The target was a bacterial DUF4258 domain-containing protein, possibly a single domain of it, with this sequence: MNFIFSNHALQELQRRGLQQNMVESVLNNPQQIIEEKEGRKAYQSQVDFGGGKIYLVRVIVADNIDPAVVITAYRTSKITKYWI

Its site combined nonpolar strand and loop residues, including Ile4, Ala62, Ile65, Pro67, Val69 and Ile71, with a polar stretch from Ser6 to His8 and the basic residues Arg16, Lys37 and Arg40.

The starting design was a 93-residue minibinder: DLKKLIEEFNKEFGDGLFVTEFEDEEGIPKLFIFITKDGKLFDLVVPLDEKAYEKAKKLIEKLSKIDMKDILIPEGSKKGIKIKKEHQDFLNQ

This is the structural model for those sequences.
């Protein structure tokens, strides 16, 4: 599946210091894909950010269109909130 | 690469508009607006409330009537178009 990063997503990656190539690796090989409200998907993986600090990287995607559009991405320590 | 993907998107949606809601990392609902026109892309995020929605709707209606280059700023060669400041200020009023 082909993905386009929205300008909003690129700005949020820069603001958060989140590497685009890491987000792309989550998109291409997600550990989980979660149904969100309104048919959005969260492509997500647990990632070690060094020193054993594990965060959940969540990528919010509209994949009911082709190419799919990345709306935003972020990391969170609230893994149990989202992990299935 | 990007030009080809935009052409495929435009083929499916025409001079297309895609609007959806999503929740940000804090769980706050937002409106995502993604627009393609004349082979160019732009997007914006606004709060999901009645005033912001009505402003976004008015901007979308204006976009259907005017040339996108009059309201968008290309972001060089890195793929992207930002809304001009005067139009962003309109959305934020």
């Amino acid at each position: 599946m082909n993905f386009i990063f929205s300008n909003h997503a690129l700005q949020e990656l820069q603001r958060r210091g989140l590497q685009q190539n890491m987000v792309e690796s989550v998109l291409n090989n997600p550990q989980q894909i979660i149904e969100e409200k309104e048919g959005r998907k969260a492509y997500q993986s647990q990632v070690d950010f060094g020193g054993g600090k594990i965060y959940l990287v969540r990528v919010i995607v509209a994949d009911n269109i082709d190419p799919a559009v990345v709306i935003t991405a972020y990391r969170t320590s609230k893994i149990t909130k989202y992990w299935i | 690469d990007l030009k080809k993907l935009i052409e495929e998107f435009n083929k499916e949606f025409g001079d297309g508009l895609f609007v959806t809601e999503f929740e940000d990392e804090e769980g706050i609902p937002k409106l995502f607006i993604f627009i393609t026109k004349d082979g160019k892309l732009f997007d914006l995020v606004v709060p999901l409330d009645e005033k912001a929605y009505e402003k976004a709707k008015k901007l979308i209606e204006k976009l259907s009537k005017i040339d996108m280059k009059d309201i968008l700023i290309p972001e060089g060669s890195k793929k992207g178009i930002k809304i001009k400041k005067e139009h962003q200020d309109f959305l934020n009023q």

All structures and binding outcomes described here came from computation, and none was measured.

The first trial changed the binder's Leu5 to Val, Phe32 to Ile and Asp43 to Leu. On the target, Leu5 had touched Ile4 and Pro67, Phe32 had met Ser6, Val69 and Ile71, and Asp43 had hydrogen-bonded to Asn7 and His8. The set amounted to a large downgrade in predicted binding. No reliable complex emerged, and no single mutation could be blamed.

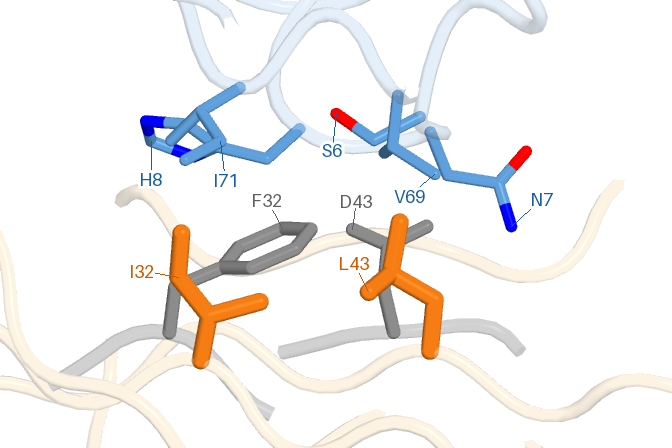
Asp43 to Leu and Phe32 to Ile, overlaid on the earlier pose near target Asn7 and Val69, with old side chains gray, new ones orange and target residues blue. The close-ups each come from a single predicted structure, whose polar contacts are dashed; some don't hold up in repeat predictions, and the text doesn't count them.

The second trial changed Phe34, which lay against target Val69, to His. For predicted binding this was beneficial, and it was carried forward. His34 still touched Val69, while the binder shifted and its Phe18 reached that residue too. The gain may have come from this repositioning.

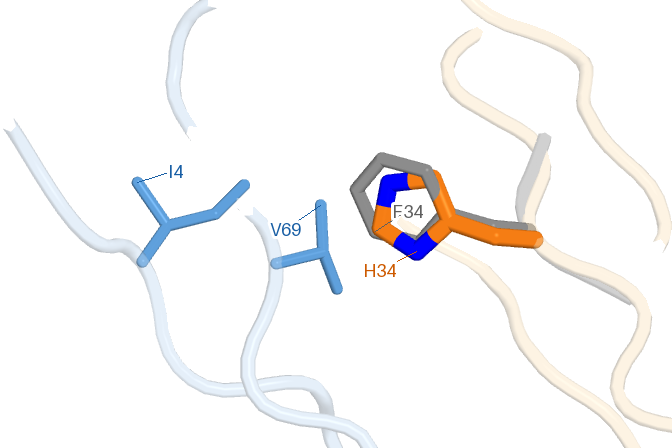
Phe34 to His beside target Ile4 and Val69.

Next, Ile81, which grazed target Asn7, became Leu. This binder was predicted to engage about as tightly as the best design so far and was not kept. Leu81 stayed equally peripheral, which probably explained the result, although binder Leu41 gained contact with target Ser6.

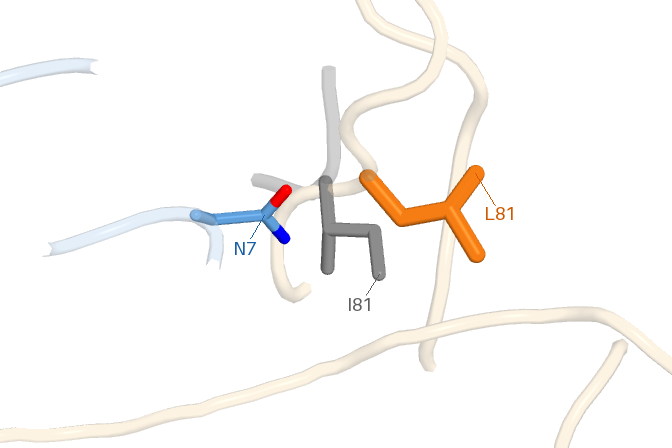
Ile81 to Leu beside target Asn7.

The fourth trial changed Glu25 to Asp and Gly80 to Asp. Glu25 had formed a salt bridge with target Arg16 and touched target Tyr74, while Gly80 had no lasting contact. The pair was neutral for modelled binding and was set aside. Asp25 preserved both interactions and Asp80 added none, suggesting that a shorter acid sufficed.

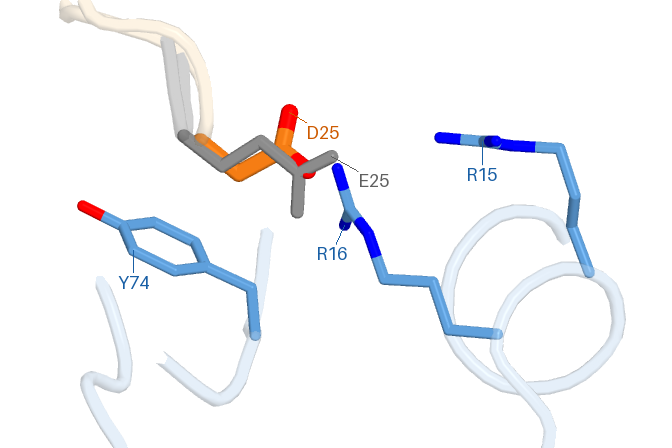
Glu25 to Asp near target Arg15, Arg16 and Tyr74.

The fifth trial changed Phe18 to Lys, Phe22 to Ser and Phe32 to Gln. Together these rings had covered target residues including Ala62, Ile65, Val69 and Ile71. For predicted binding, the mutations were very harmful. The binder could not be placed reliably, probably because polar side chains suited this nonpolar surface poorly.

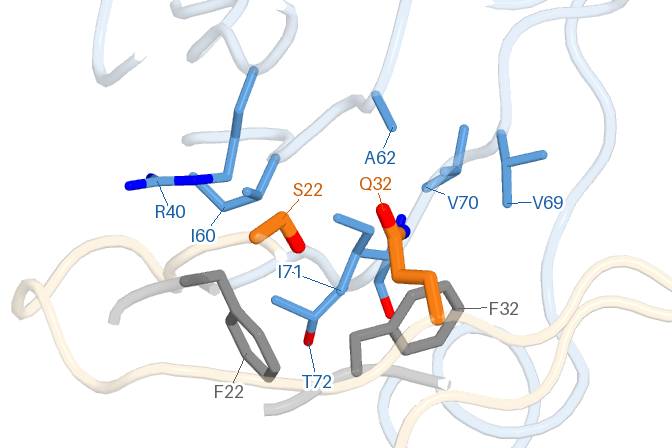
Phe22 to Ser and Phe32 to Gln, overlaid on the earlier pose near target Val69 and Ile71.

The sixth trial combined Phe22 to Ser, Glu25 to Asp and Asp43 to Glu. On the target, Phe22 had touched Arg40, Ile71 and Thr72, Glu25 had paired with Arg16, and Asp43 had held the backbone of Asn7 and His8. The variant was predicted to bind far less tightly than the best design so far and had no dependable placement. Since Asp25 had been tolerated, the other mutations were likelier causes.

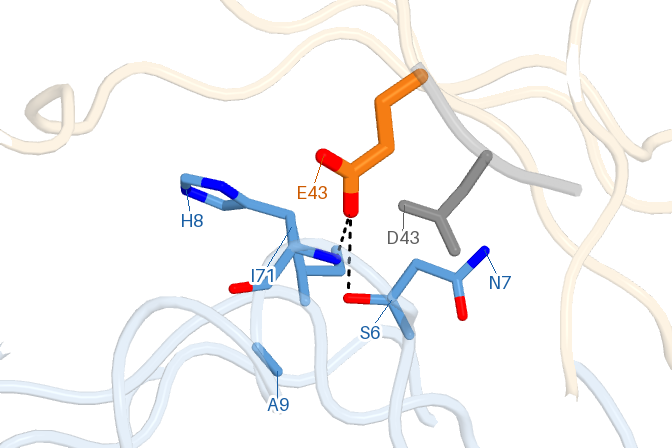
Asp43 to Glu near target Ser6, Asn7 and His8.

The seventh trial changed Glu21 to Met and Leu41 to Phe. Glu21 had made a salt bridge with target Lys37 and a backbone hydrogen bond to target Arg40, while Leu41 had brushed target Ile4 and Asn7. The pair was a downgrade to computed binding. Met21 touched target Glu38, Phe41 lay along target Ile4 to Ser6, and binder Glu23 took over the salt bridge. These gains apparently did not offset the lost hydrogen bond and reduced packing by binder Phe18 and Phe22.

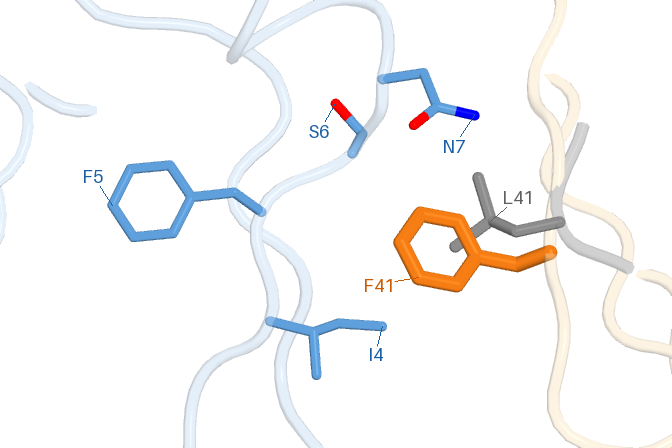
Leu41 to Phe beside target Ile4, Phe5 and Ser6.

The eighth trial changed Glu25, the partner of target Arg16, to Ile, and Phe32, seated on target Ser6, Val69 and Ile71, to Trp. The effect on predicted binding was severely harmful. Ile25 kept its packing without the salt bridge, and Trp32 also reached target Ala62, while binder Phe18 lost target Ala62 and Val69. Lost charge, crowding or both may have been responsible.

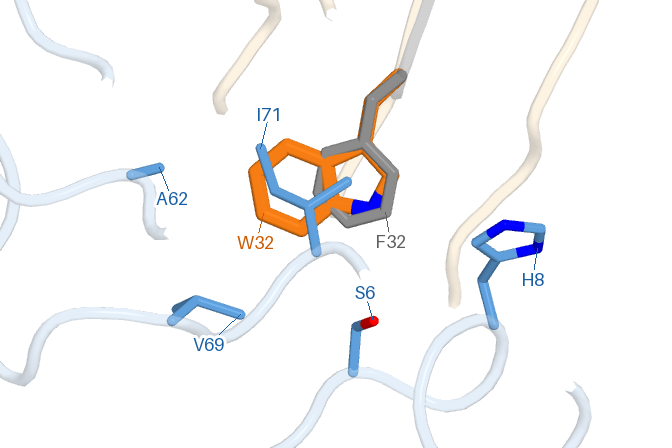
Phe32 to Trp near target Ala62, Val69 and Ile71.

In the ninth trial, Phe22, which rested on target Arg40, Ile71 and Thr72, became Asp. This binder was expected to engage far more weakly than the best design so far. No credible complex formed, suggesting that the position needed nonpolar bulk despite the nearby arginine.

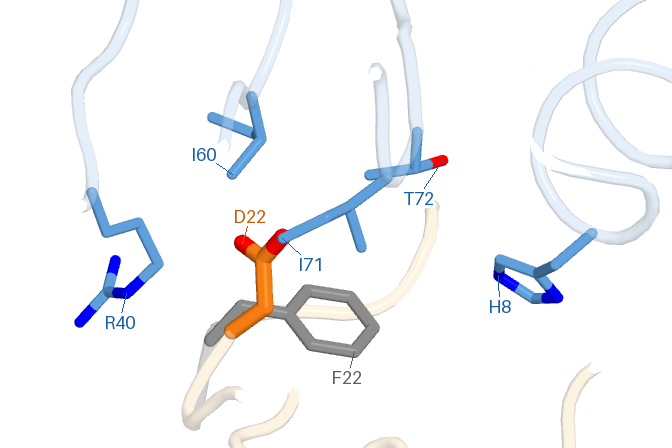
Phe22 to Asp, overlaid on the earlier pose near target Arg40, Ile71 and Thr72.

The tenth trial changed Glu23, which skimmed target Arg40, to Gln, and Asp43, bonded to the backbone of target Asn7 and His8, to Ser. This counted as a downgrade in predicted binding. Gln23 made no persistent contact, and Ser43 had only a backbone hydrogen bond with Asn7. Removing the carboxylate at position 43 was a plausible cause.

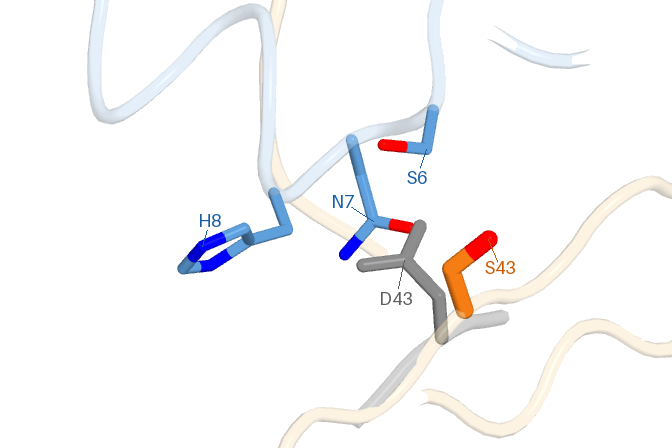
Asp43 to Ser near target Ser6, Asn7 and His8.

The eleventh trial changed Gly16, which had no regular target contact, to Lys. For modelled binding this was inconsequential, and it was not retained. Lys16 hydrogen-bonded to the backbone of target Asp66, perhaps gaining little over interaction with water.

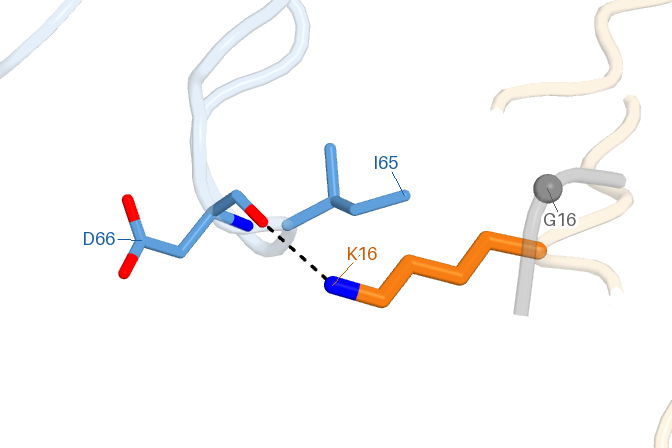
Gly16 to Lys near target Ile65 and Asp66.

The twelfth trial combined Glu23 to Trp, Leu41 to Ser and Asp43 to Ser. The first two had lightly touched target Arg40 and target Ile4 and Asn7, respectively, while Asp43 had gripped the target backbone. Predicted binding was far weaker than for the best design so far. The binder's position became uncertain, so the changes at 23 and 41 may have compounded the loss of Asp43.

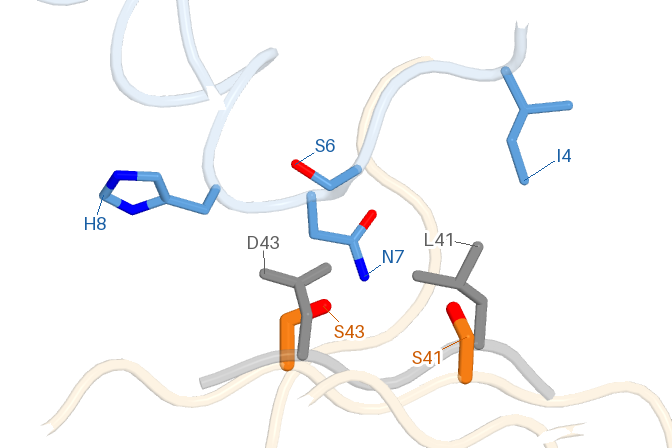
Asp43 to Ser and Leu41 to Ser, overlaid on the earlier pose near target Ile4, Asn7 and His8.

The thirteenth trial changed Phe22 to Arg and Phe32 to Tyr, both rings having contacted target Ile71. The pair was a major downgrade to computed binding. No trustworthy arrangement remained, possibly because Arg22 was repelled by target Arg40 or because the new hydroxyl was costly to bury.

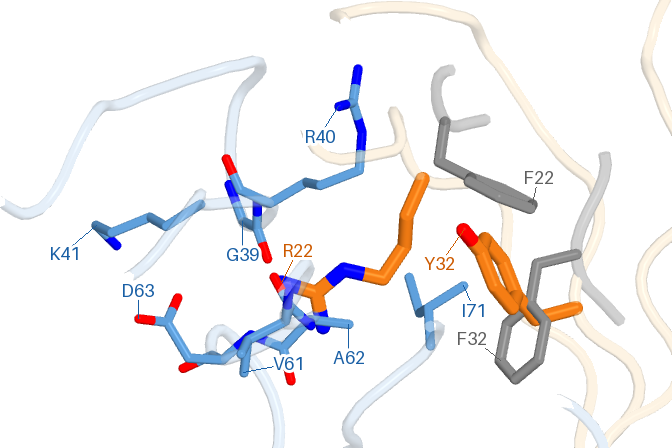
Phe22 to Arg and Phe32 to Tyr, overlaid on the earlier pose near target Arg40, Ala62 and Ile71.

The fourteenth trial combined Phe32 to Trp, His34 to Leu and Phe42 to Tyr. The first two had shared target Val69, and Phe42 had grazed target Asn7. For predicted binding, the combination was harmful. Leu34 made only glancing contacts and Tyr42 none that persisted. Trp32 again reached target Ala62 while binder Phe18 lost target Val69, hinting that the larger ring displaced its neighbour.

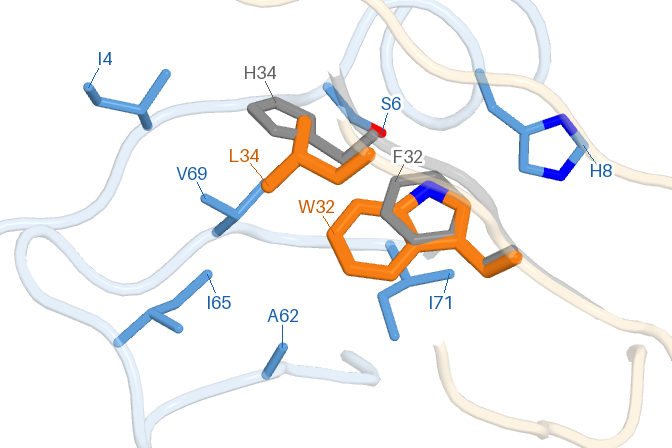
Phe32 to Trp and His34 to Leu near target Ala62, Ile65 and Val69.

The fifteenth trial changed Phe18 to Ser, Phe32 to Val and Val45 to Asn. The rings had covered the patch around target Val69, and Val45 had touched target His8. This binder was modelled as engaging far less tightly than the best design so far. It found no reliable placement, plausibly because so much nonpolar surface was removed.

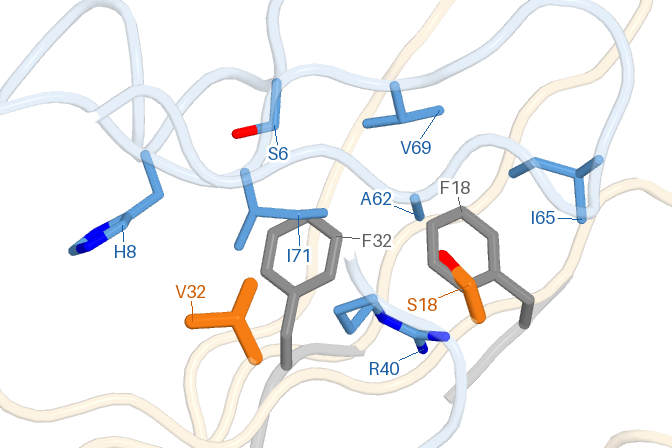
Phe18 to Ser and Phe32 to Val, overlaid on the earlier pose near target Ile65, Val69 and Ile71.

The sixteenth trial changed only Asp43, the hydrogen-bond partner of target Asn7 and His8, to Glu. This was a steep downgrade in predicted binding. Glu43 made the same contacts, so they did not explain the loss. The longer side chain may have needed a strained conformation to reach the same backbone groups.

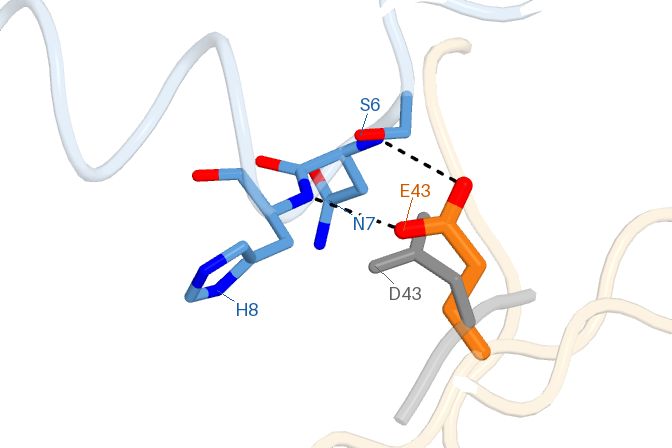
Asp43 to Glu beside target Ser6, Asn7 and His8.

The seventeenth trial changed Asp15, which lacked a stable target contact, to Val, and returned His34, on target Val69, to Phe. For computed binding the pair was beneficial, and both were kept. Val15 stayed out of contact, Phe34 touched target Ser6 and Val69, and binder Leu41 settled against target Ile4. Because His had earlier outranked Phe, the preference at 34 may have depended on context, or Val15 may have helped indirectly.

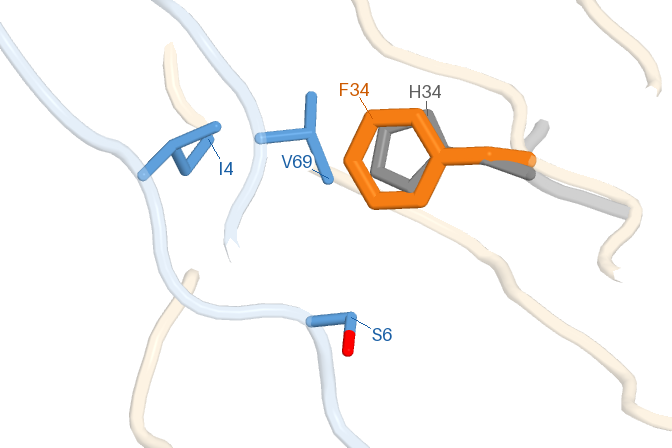
His34 to Phe near target Ile4, Ser6 and Val69.

The eighteenth trial combined Gly16 to Lys, Thr36 to Met and Ile73 to Ala. Thr36 had brushed target Ile4, and the others had no consistent contact. This binder was predicted to engage more tightly than the best design so far, and all three mutations were kept. Met36 lay against target Ile4 and Pro67, Lys16 bonded to the backbone of target Asp66, and Ala73 remained uninvolved, while binder Glu75 gained a hydrogen bond to target Asn7. Lys16 alone had been neutral, making the added packing a plausible but unisolated contributor.

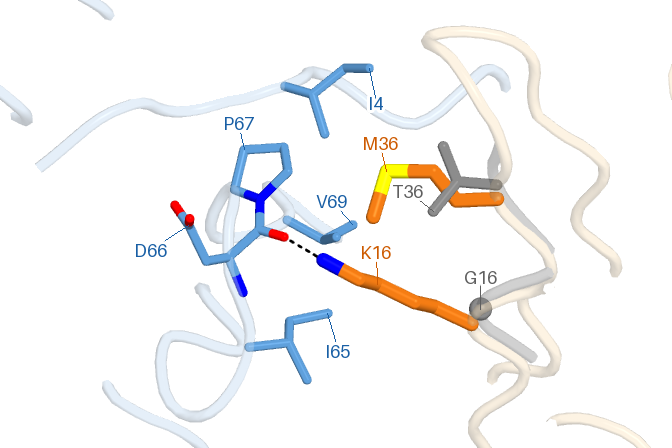
Thr36 to Met and Gly16 to Lys near target Ile4, Asp66 and Pro67.

That variant was the best overall, with predicted binding far better than the start, from which it differed by Val15, Lys16, Met36 and Ala73. Its sequence was: DLKKLIEEFNKEFGVKLFVTEFEDEEGIPKLFIFIMKDGKLFDLVVPLDEKAYEKAKKLIEKLSKIDMKDILAPEGSKKGIKIKKEHQDFLNQ

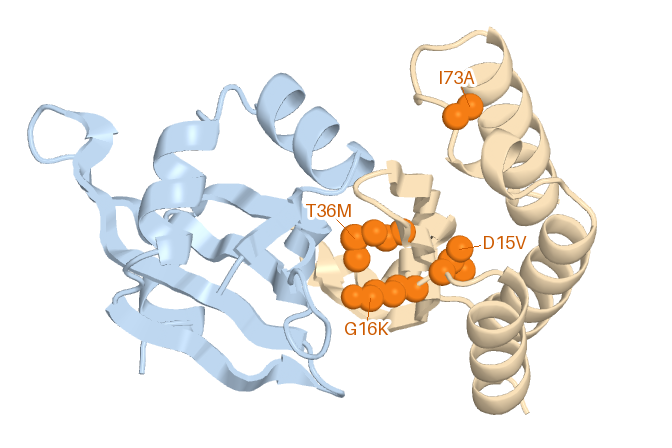
The final complex, with the target pale blue, the binder pale orange and side chains that differ from the start as orange spheres.

The predictions favored a binder with phenylalanines at 18, 22 and 32 covering the target's Ala62, Ile65, Val69 and Ile71, and an aspartate at 43 meeting the backbone of target Asn7 and His8. Single mutations supported Phe22 and Asp43, whereas the evidence for the other two rings came from combinations. Around this core, the preferred designs had an acid at 21 facing target Lys37, Glu or Asp at 25 facing target Arg16, and Phe or His at 34 on target Val69, and the best added Met at 36 against target Ile4 and Pro67. The predictions argued against small or polar replacements for the three central rings, tryptophan at 32, loss of the acids at 21 and 25, and every tested substitute for Asp43, even glutamate.